# Mutating a nanobody against UPF0102 protein BD821_101373

The target is UPF0102 protein BD821_101373 from Clostridium, or possibly one domain of it.

Target sequence: MRSQKKALGYHGESLALNHLLLQGYDIIETNFLCKLGEIDIIARDDKYICFIEVKTRYGSHVCTALESITYSKTQKIKRVAKFYIQQNNLHKNFFRFDAIEILLNQYSTPKINLIKDAFRL

Starting nanobody, numbered sequentially along its chain: EVQLVESGGGVVQPGGSLRLSCAASGFTISDYNLYWYRQAAGIERELIAAISRSGLTAYVDSVKGRFTISRDNSENTMYLQMNSLRAEDTGLYYCATKRYGSSFGPEQYWGQGTLVTVSS

Every structure and every effect on binding described here comes from computation, not from experiment.

## p.Arg53Val, p.Tyr59Ile and p.Tyr100Trp

Problem: What happens with two branched hydrophobic residues in the binder's CDR2 loop and a larger ring in CDR3?

Solution: The modelled interaction gets much weaker, so the starting design remains the running best. There, binder Arg53 forms a salt bridge with target Asp26 and a hydrogen bond to the backbone of Ile27, while binder Tyr100 rests against target Asp26 and Arg44. The mutant cannot be placed reliably. Valine's inability to replace arginine's bonds is a plausible cause, though any of the mutations could contribute.

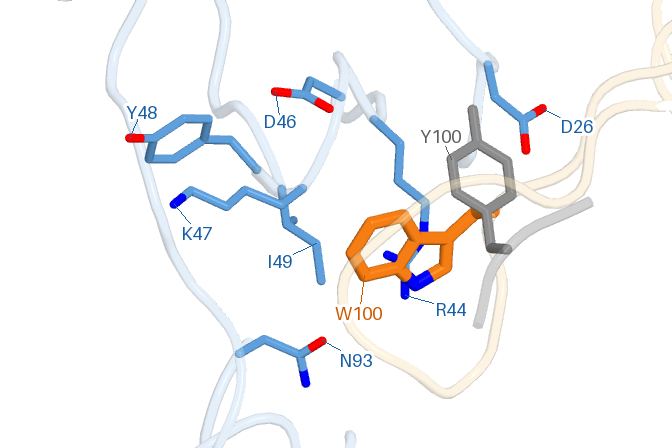
p.Tyr100Trp is laid onto the earlier pose, with the old side chain gray, the new one orange, and target residues including Asp26, Arg44 and Asp46 blue. Each close-up shows one of several predicted models, with close polar atoms joined by dashes; the text counts only contacts that most of the models share.

## p.Tyr59Phe, p.Tyr100His and p.Pro106Gly

Problem: How does the binder respond to losing a CDR2 hydroxyl while two CDR3 residues shrink?

Solution: The change is computed to be unfavorable. In the running best, binder Tyr59 grazes target Asn18 and Leu22, and binder Pro106 lies against target Asp46. The new contacts are uncertain, but glycine may loosen CDR3, and histidine offers less packing surface than Tyr100.

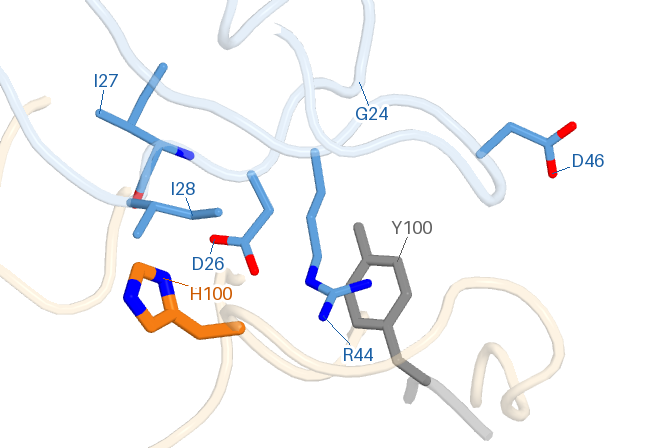
p.Tyr100His is overlaid on the earlier pose near target Asp26, Arg44 and Asp46.

## p.Tyr59His and p.Gln108Asn

Problem: What do a smaller ring in CDR2 and a shorter amide in CDR3 do?

Solution: The modelled interaction is essentially unchanged, and neither mutation is carried forward. Binder His59 still brushes target Leu22 but no longer Asn18, and binder Leu56 settles against target Leu21. Neither amide at binder position 108 contacts the target steadily. These peripheral positions seem to tolerate such modest swaps.

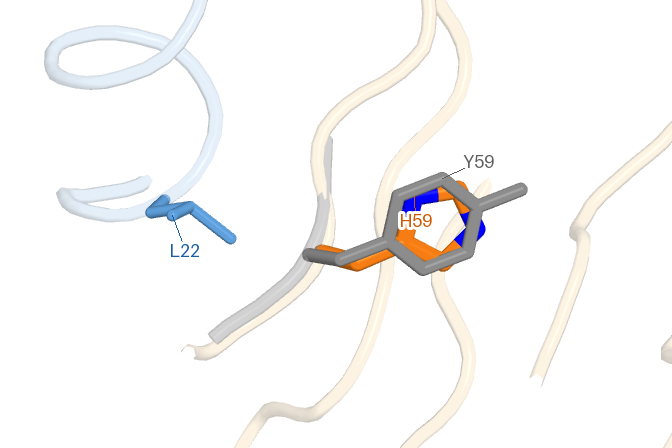
p.Tyr59His is shown beside target Leu22.

## p.Arg53Leu, p.Leu56Lys and p.Ala58Phe

Problem: What if CDR2 has its positive charge moved and gains an aromatic ring?

Solution: The modelled interaction becomes far weaker. Binder Ala58 originally nestles against Asn18, Leu21 and Leu22 on a target helix, where phenylalanine may not fit. Leucine also cannot supply the salt bridge of binder Arg53. Both explanations are inferences, since the mutant has no dependable pose.

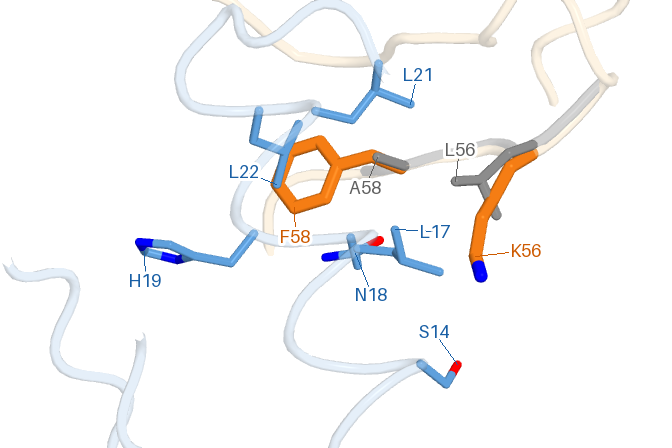
p.Ala58Phe and p.Leu56Lys are superimposed on the earlier pose by target Leu17, Asn18, Leu21 and Leu22.

## p.Asn33Leu, p.Arg53Met and p.Lys98His

Problem: How do hydrophobic replacements in CDR1 and CDR2 fare alongside a histidine in CDR3?

Solution: Together they are computed to be strongly unfavorable. All three original binder residues make polar contacts: Asn33 with target Asp26, Arg53 with target Asp26 and Ile27, and Lys98 with the backbone of target Gly24. No clear binding mode emerges for the mutant, perhaps because so much of this network changes at once.

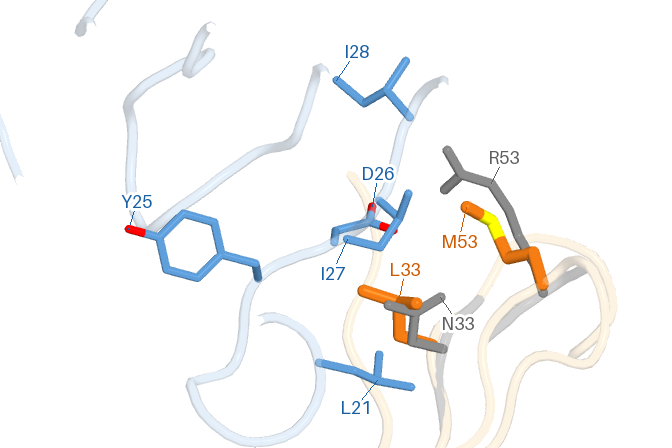
p.Asn33Leu and p.Arg53Met are laid onto the earlier pose near target Tyr25, Asp26 and Ile27.

## p.Tyr59Ile and p.Pro106Asn

Problem: What comes of pairing isoleucine in CDR2 with asparagine in CDR3?

Solution: The modelled interaction weakens sharply, leaving the pose uncertain. The light helix contact of binder Tyr59 and the packing of Pro106 against target Asp46 hardly explain so large a loss. Altered loop shape is one possibility, because proline restrains the backbone.

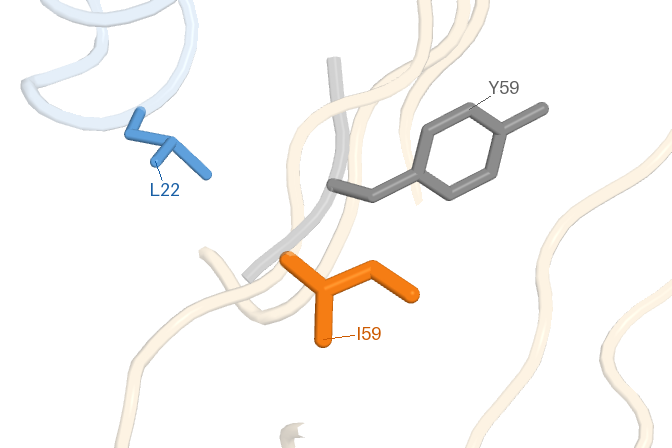
p.Tyr59Ile appears next to target Leu22.

## p.Leu34Met and p.Pro106Leu

Problem: How do two nonpolar swaps, in CDR1 and CDR3, play out?

Solution: The pair is computed to be unfavorable. Binder Leu34 has no lasting contact with the target, whereas Pro106 meets target Asp46. Losing proline's compact ring may matter, but the mutant's placement is unresolved and an effect of Met34 cannot be excluded.

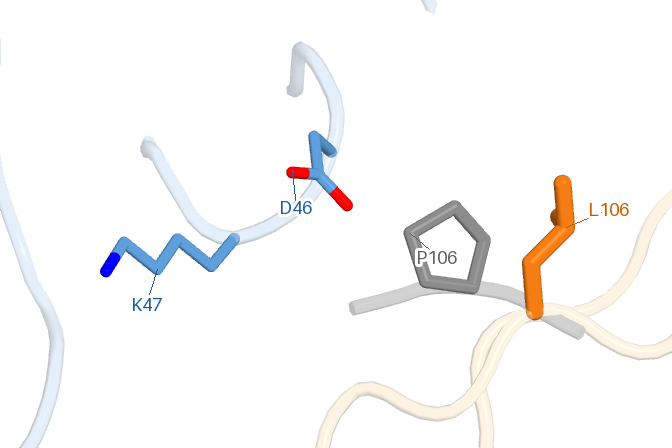
p.Pro106Leu is shown with target Asp46 and Lys47.

## p.Asn33Arg and p.Tyr100Arg

Problem: What does arginine do in both CDR1 and CDR3?

Solution: The modelled interaction gets weaker. Binder Asn33 and Tyr100 both contact target Asp26, so positive charge might seem a natural match. However, Tyr100 also lies against target Arg44, which could repel an arginine. There is no trustworthy pose in which to check this.

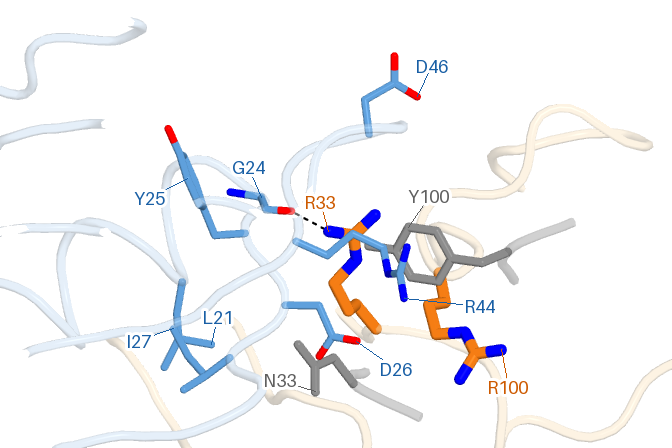
p.Asn33Arg and p.Tyr100Arg are drawn with target Asp26, Arg44 and Asp46.

## p.Tyr100Leu and p.Pro106Ala

Problem: What if two rings in CDR3 give way to simple aliphatic side chains?

Solution: A weaker modelled interaction results. Leucine lacks the flat face that binder Tyr100 offers target Asp26 and Arg44, and alanine lacks the rigidity of binder Pro106 beside target Asp46. Either loss could matter, as the new contacts cannot be assigned.

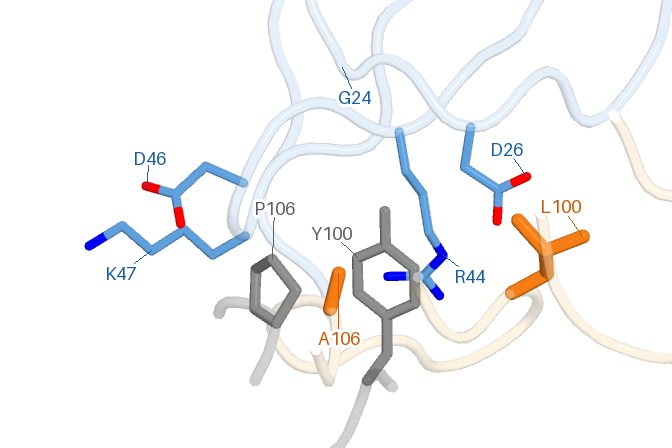
p.Tyr100Leu and p.Pro106Ala are overlaid on the earlier pose by target Asp26, Arg44 and Asp46.

## p.Leu56Lys and p.Tyr59Arg

Problem: How does CDR2 respond to two more positive charges?

Solution: This mutant is computed to be highly unfavorable, so the starting design is still the running best. Binder Leu56 skims target Leu17 and Leu21, and binder Tyr59 skims target Asn18 and Leu22. Charged groups may be poorly suited to this leucine-rich helix, although the mutant's position is uncertain.

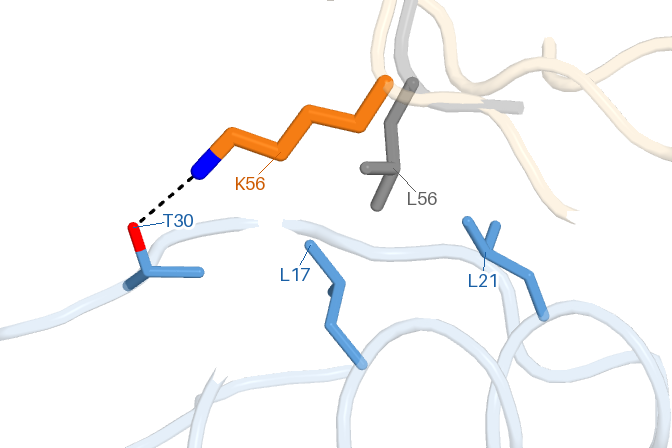
p.Leu56Lys is shown near target Leu17, Leu21 and Thr30.

## p.Asn33Leu, p.Thr57Lys and p.Ser103Arg

Problem: What follows from a leucine in CDR1 plus a positive charge in each of CDR2 and CDR3?

Solution: The modelled interaction gets much stronger, and all three mutations enter the running best. Binder Leu33 packs against target Asp26 in place of asparagine's hydrogen bond. Binder Lys57, like the threonine before it, only grazes target Asn18 and Leu21, and binder position 103 still has no steady partner.

These contacts do not readily explain the gain, and no single mutation can take the credit. The earlier mutant containing Leu33 also lost Arg53 and Lys98, which suggests that context matters.

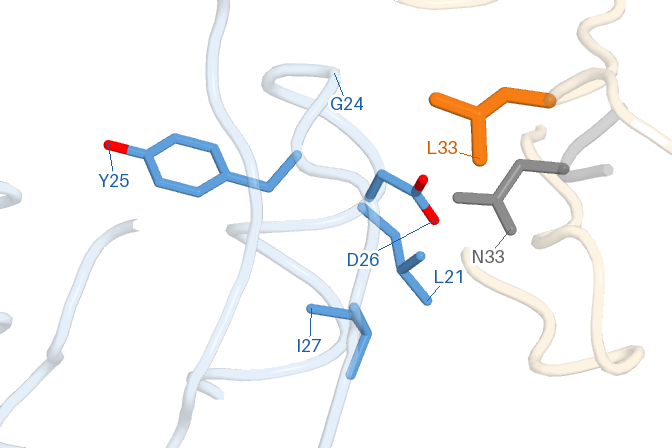
p.Asn33Leu appears with target Tyr25, Asp26 and Ile27.

## p.Leu33Lys and p.Tyr100His

Problem: How does the new running best take to lysine in CDR1 and histidine in CDR3?

Solution: The combination is computed to be very unfavorable. Binder Lys33 keeps the packing against target Asp26 and adds a hydrogen bond to the Gly24 backbone, while binder Leu56 gains contact with target Leu21.

In the running best, binder Tyr100 bonds to that same Gly24 backbone and spans target Asp26, Arg44, Asp45 and Asp46. His100 touches and hydrogen-bonds to Asp26 and Arg44 but gives up the rest. The new bonds apparently do not make up for tyrosine's reach, or for the cost of confining a charged lysine.

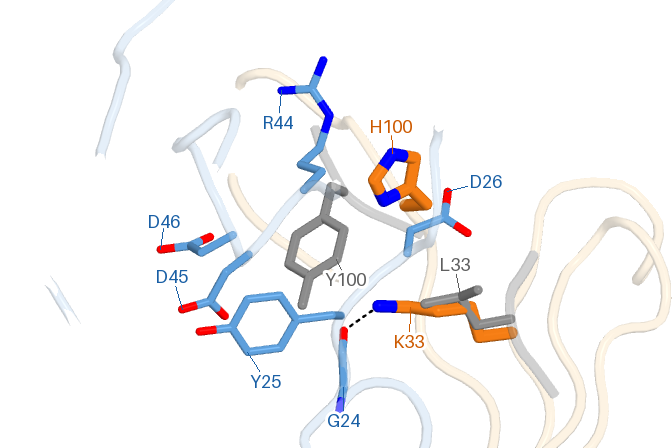
p.Tyr100His and p.Leu33Lys are drawn with target Gly24, Asp26 and Arg44.

## p.Leu33Tyr, p.Lys57Thr and p.Gly105Pro

Problem: What happens when CDR1 gains a tyrosine, CDR2 regains its threonine and CDR3 takes a proline?

Solution: The modelled interaction gets far weaker. Binder Tyr33 extends the packing from target Asp26 to Leu21 and Tyr25, and hydrogen-bonds to the backbones of Tyr25 and Ile27. Binder position 57 remains a glancing contact, and 105 has no steady one. The contacts therefore leave the loss unexplained; ring bulk, lost charge and a constrained CDR3 are all candidates.

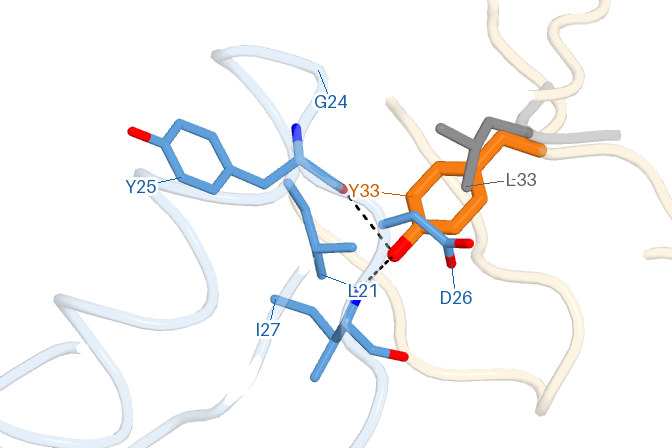
p.Leu33Tyr is shown among target Leu21, Tyr25, Asp26 and Ile27.

## p.Arg53His, p.Ala58Tyr and p.Tyr59Glu

Problem: How does CDR2 fare with two new rings and an acidic residue?

Solution: The set is computed to be strongly unfavorable, with no reliable pose. Histidine, shorter and mostly neutral, is unlikely to preserve the salt bridge from binder Arg53 to target Asp26, and Tyr58 may crowd the target helix. Binder Tyr59 now hydrogen-bonds to target Asn18 through its backbone, so glutamate's effect is harder to judge.

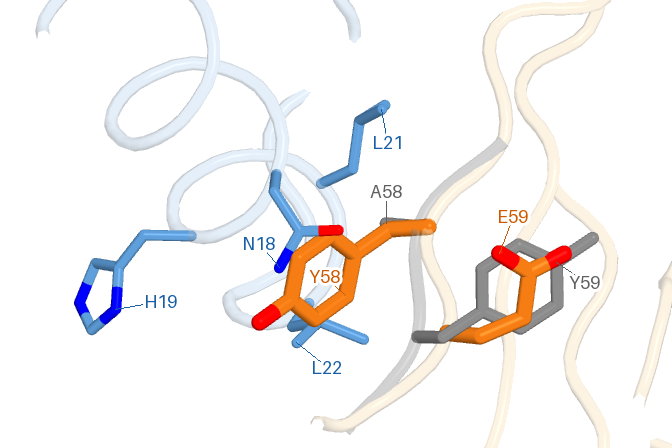
p.Ala58Tyr and p.Tyr59Glu are laid onto the earlier pose beside target Asn18, Leu21 and Leu22.

## p.Arg53Tyr, p.Ala58Thr and p.Tyr59Leu

Problem: What about uncharged replacements at those same CDR2 positions?

Solution: The modelled interaction is much weaker, and the mutant cannot be positioned with confidence. Tyrosine cannot form a salt bridge with target Asp26, and even threonine may be too large where binder Ala58 meets the helix. Every mutant lacking Arg53 has fared much worse, though each carries other mutations too.

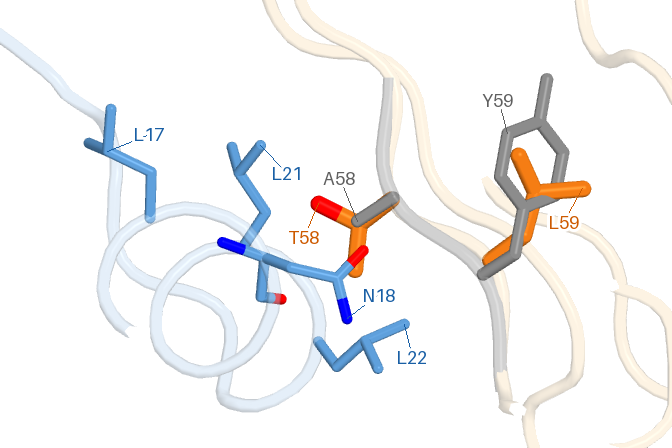
p.Ala58Thr and p.Tyr59Leu are superimposed on the earlier pose near target Asn18, Leu21 and Leu22.

## p.Leu33Met and p.Gly105Lys

Problem: What do methionine in CDR1 and lysine in CDR3 bring?

Solution: The modelled interaction gets stronger, making this mutant the running best. Binder Met33 rests against target Asp26 as leucine did, and binder Lys105, like glycine, has no consistent target contact. The pose shifts, so methionine's flexibility or a changed CDR3 may allow a better overall fit, but their contributions cannot be separated.

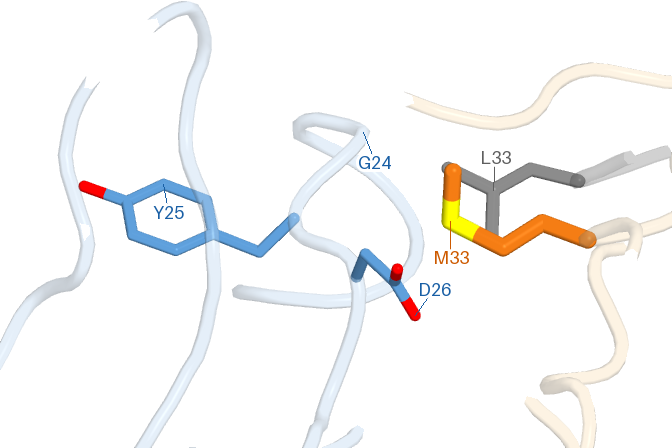
p.Leu33Met appears beside target Gly24, Tyr25 and Asp26.

## p.Met33Tyr, p.Lys105Pro and p.Glu107Leu

Problem: What if CDR1 takes a tyrosine while CDR3 trades two charged residues for nonpolar ones?

Solution: The result is computed to be highly unfavorable, and the running best stands. The pose shifts, and where binder Met33 simply touched target Asp26, Tyr33 packs against Tyr25 and Asp26, hydrogen-bonding to Asp26 and the Tyr25 backbone. Binder positions 105 and 107 lack steady contacts before and after. Contacts again fail to explain the loss, and because Tyr33 and Pro105 only ever appear together, neither can be singled out.

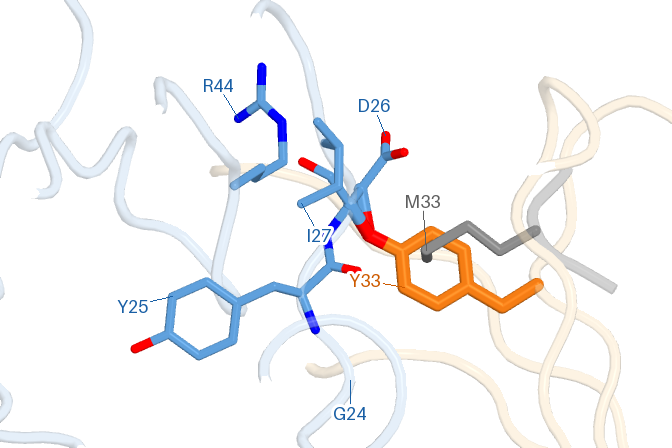
p.Met33Tyr is drawn with target Tyr25, Asp26 and Arg44.

## The overall best and what this target wants

The best design carries p.Asn33Met, p.Thr57Lys, p.Ser103Arg and p.Gly105Lys relative to the start, and its modelled interaction is much stronger.

Final sequence: EVQLVESGGGVVQPGGSLRLSCAASGFTISDYMLYWYRQAAGIERELIAAISRSGLKAYVDSVKGRFTISRDNSENTMYLQMNSLRAEDTGLYYCATKRYGSRFKPEQYWGQGTLVTVSS

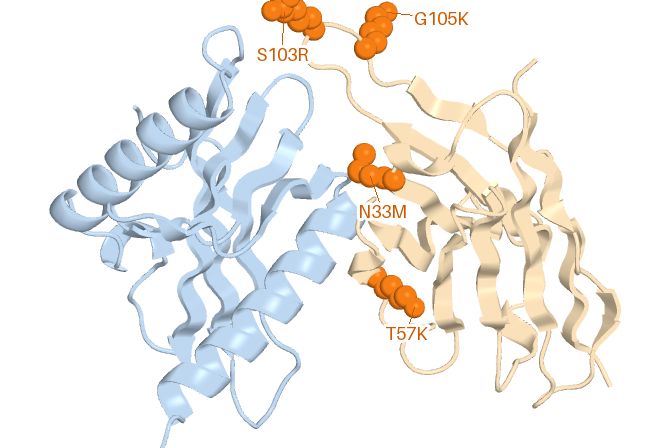
The final complex shows the target in pale blue and the binder in pale orange, with side chains that differ from the start as orange spheres.

The predictions favor a binder that covers two neighboring patches. Around target Asp26, they favor binder Arg53 for a salt bridge, a nonaromatic hydrophobic residue such as methionine or leucine at 33, and Tyr100, which reaches the target's Gly24 backbone and lies across Asp26, Arg44, Asp45 and Asp46.

At the target helix bearing Asn18, Leu21 and Leu22, they favor a close nonpolar fit from binder Ala50, Ala58 and framework Leu47. The backbone of binder Tyr59 adds a hydrogen bond to target Asn18, and binder Leu56 rests on nearby target Ile27.

Positive residues at binder positions 57, 103 and 105 accompany the predicted gains, without close contacts to explain them. The predictions disfavor combinations that replace Arg53, Tyr100 or Pro106, enlarge Ala58, put charge at 33, 56 or 59, or pair Tyr33 with Pro105. Since every mutant changes several residues, these preferences describe combinations, and each residue's share remains an inference.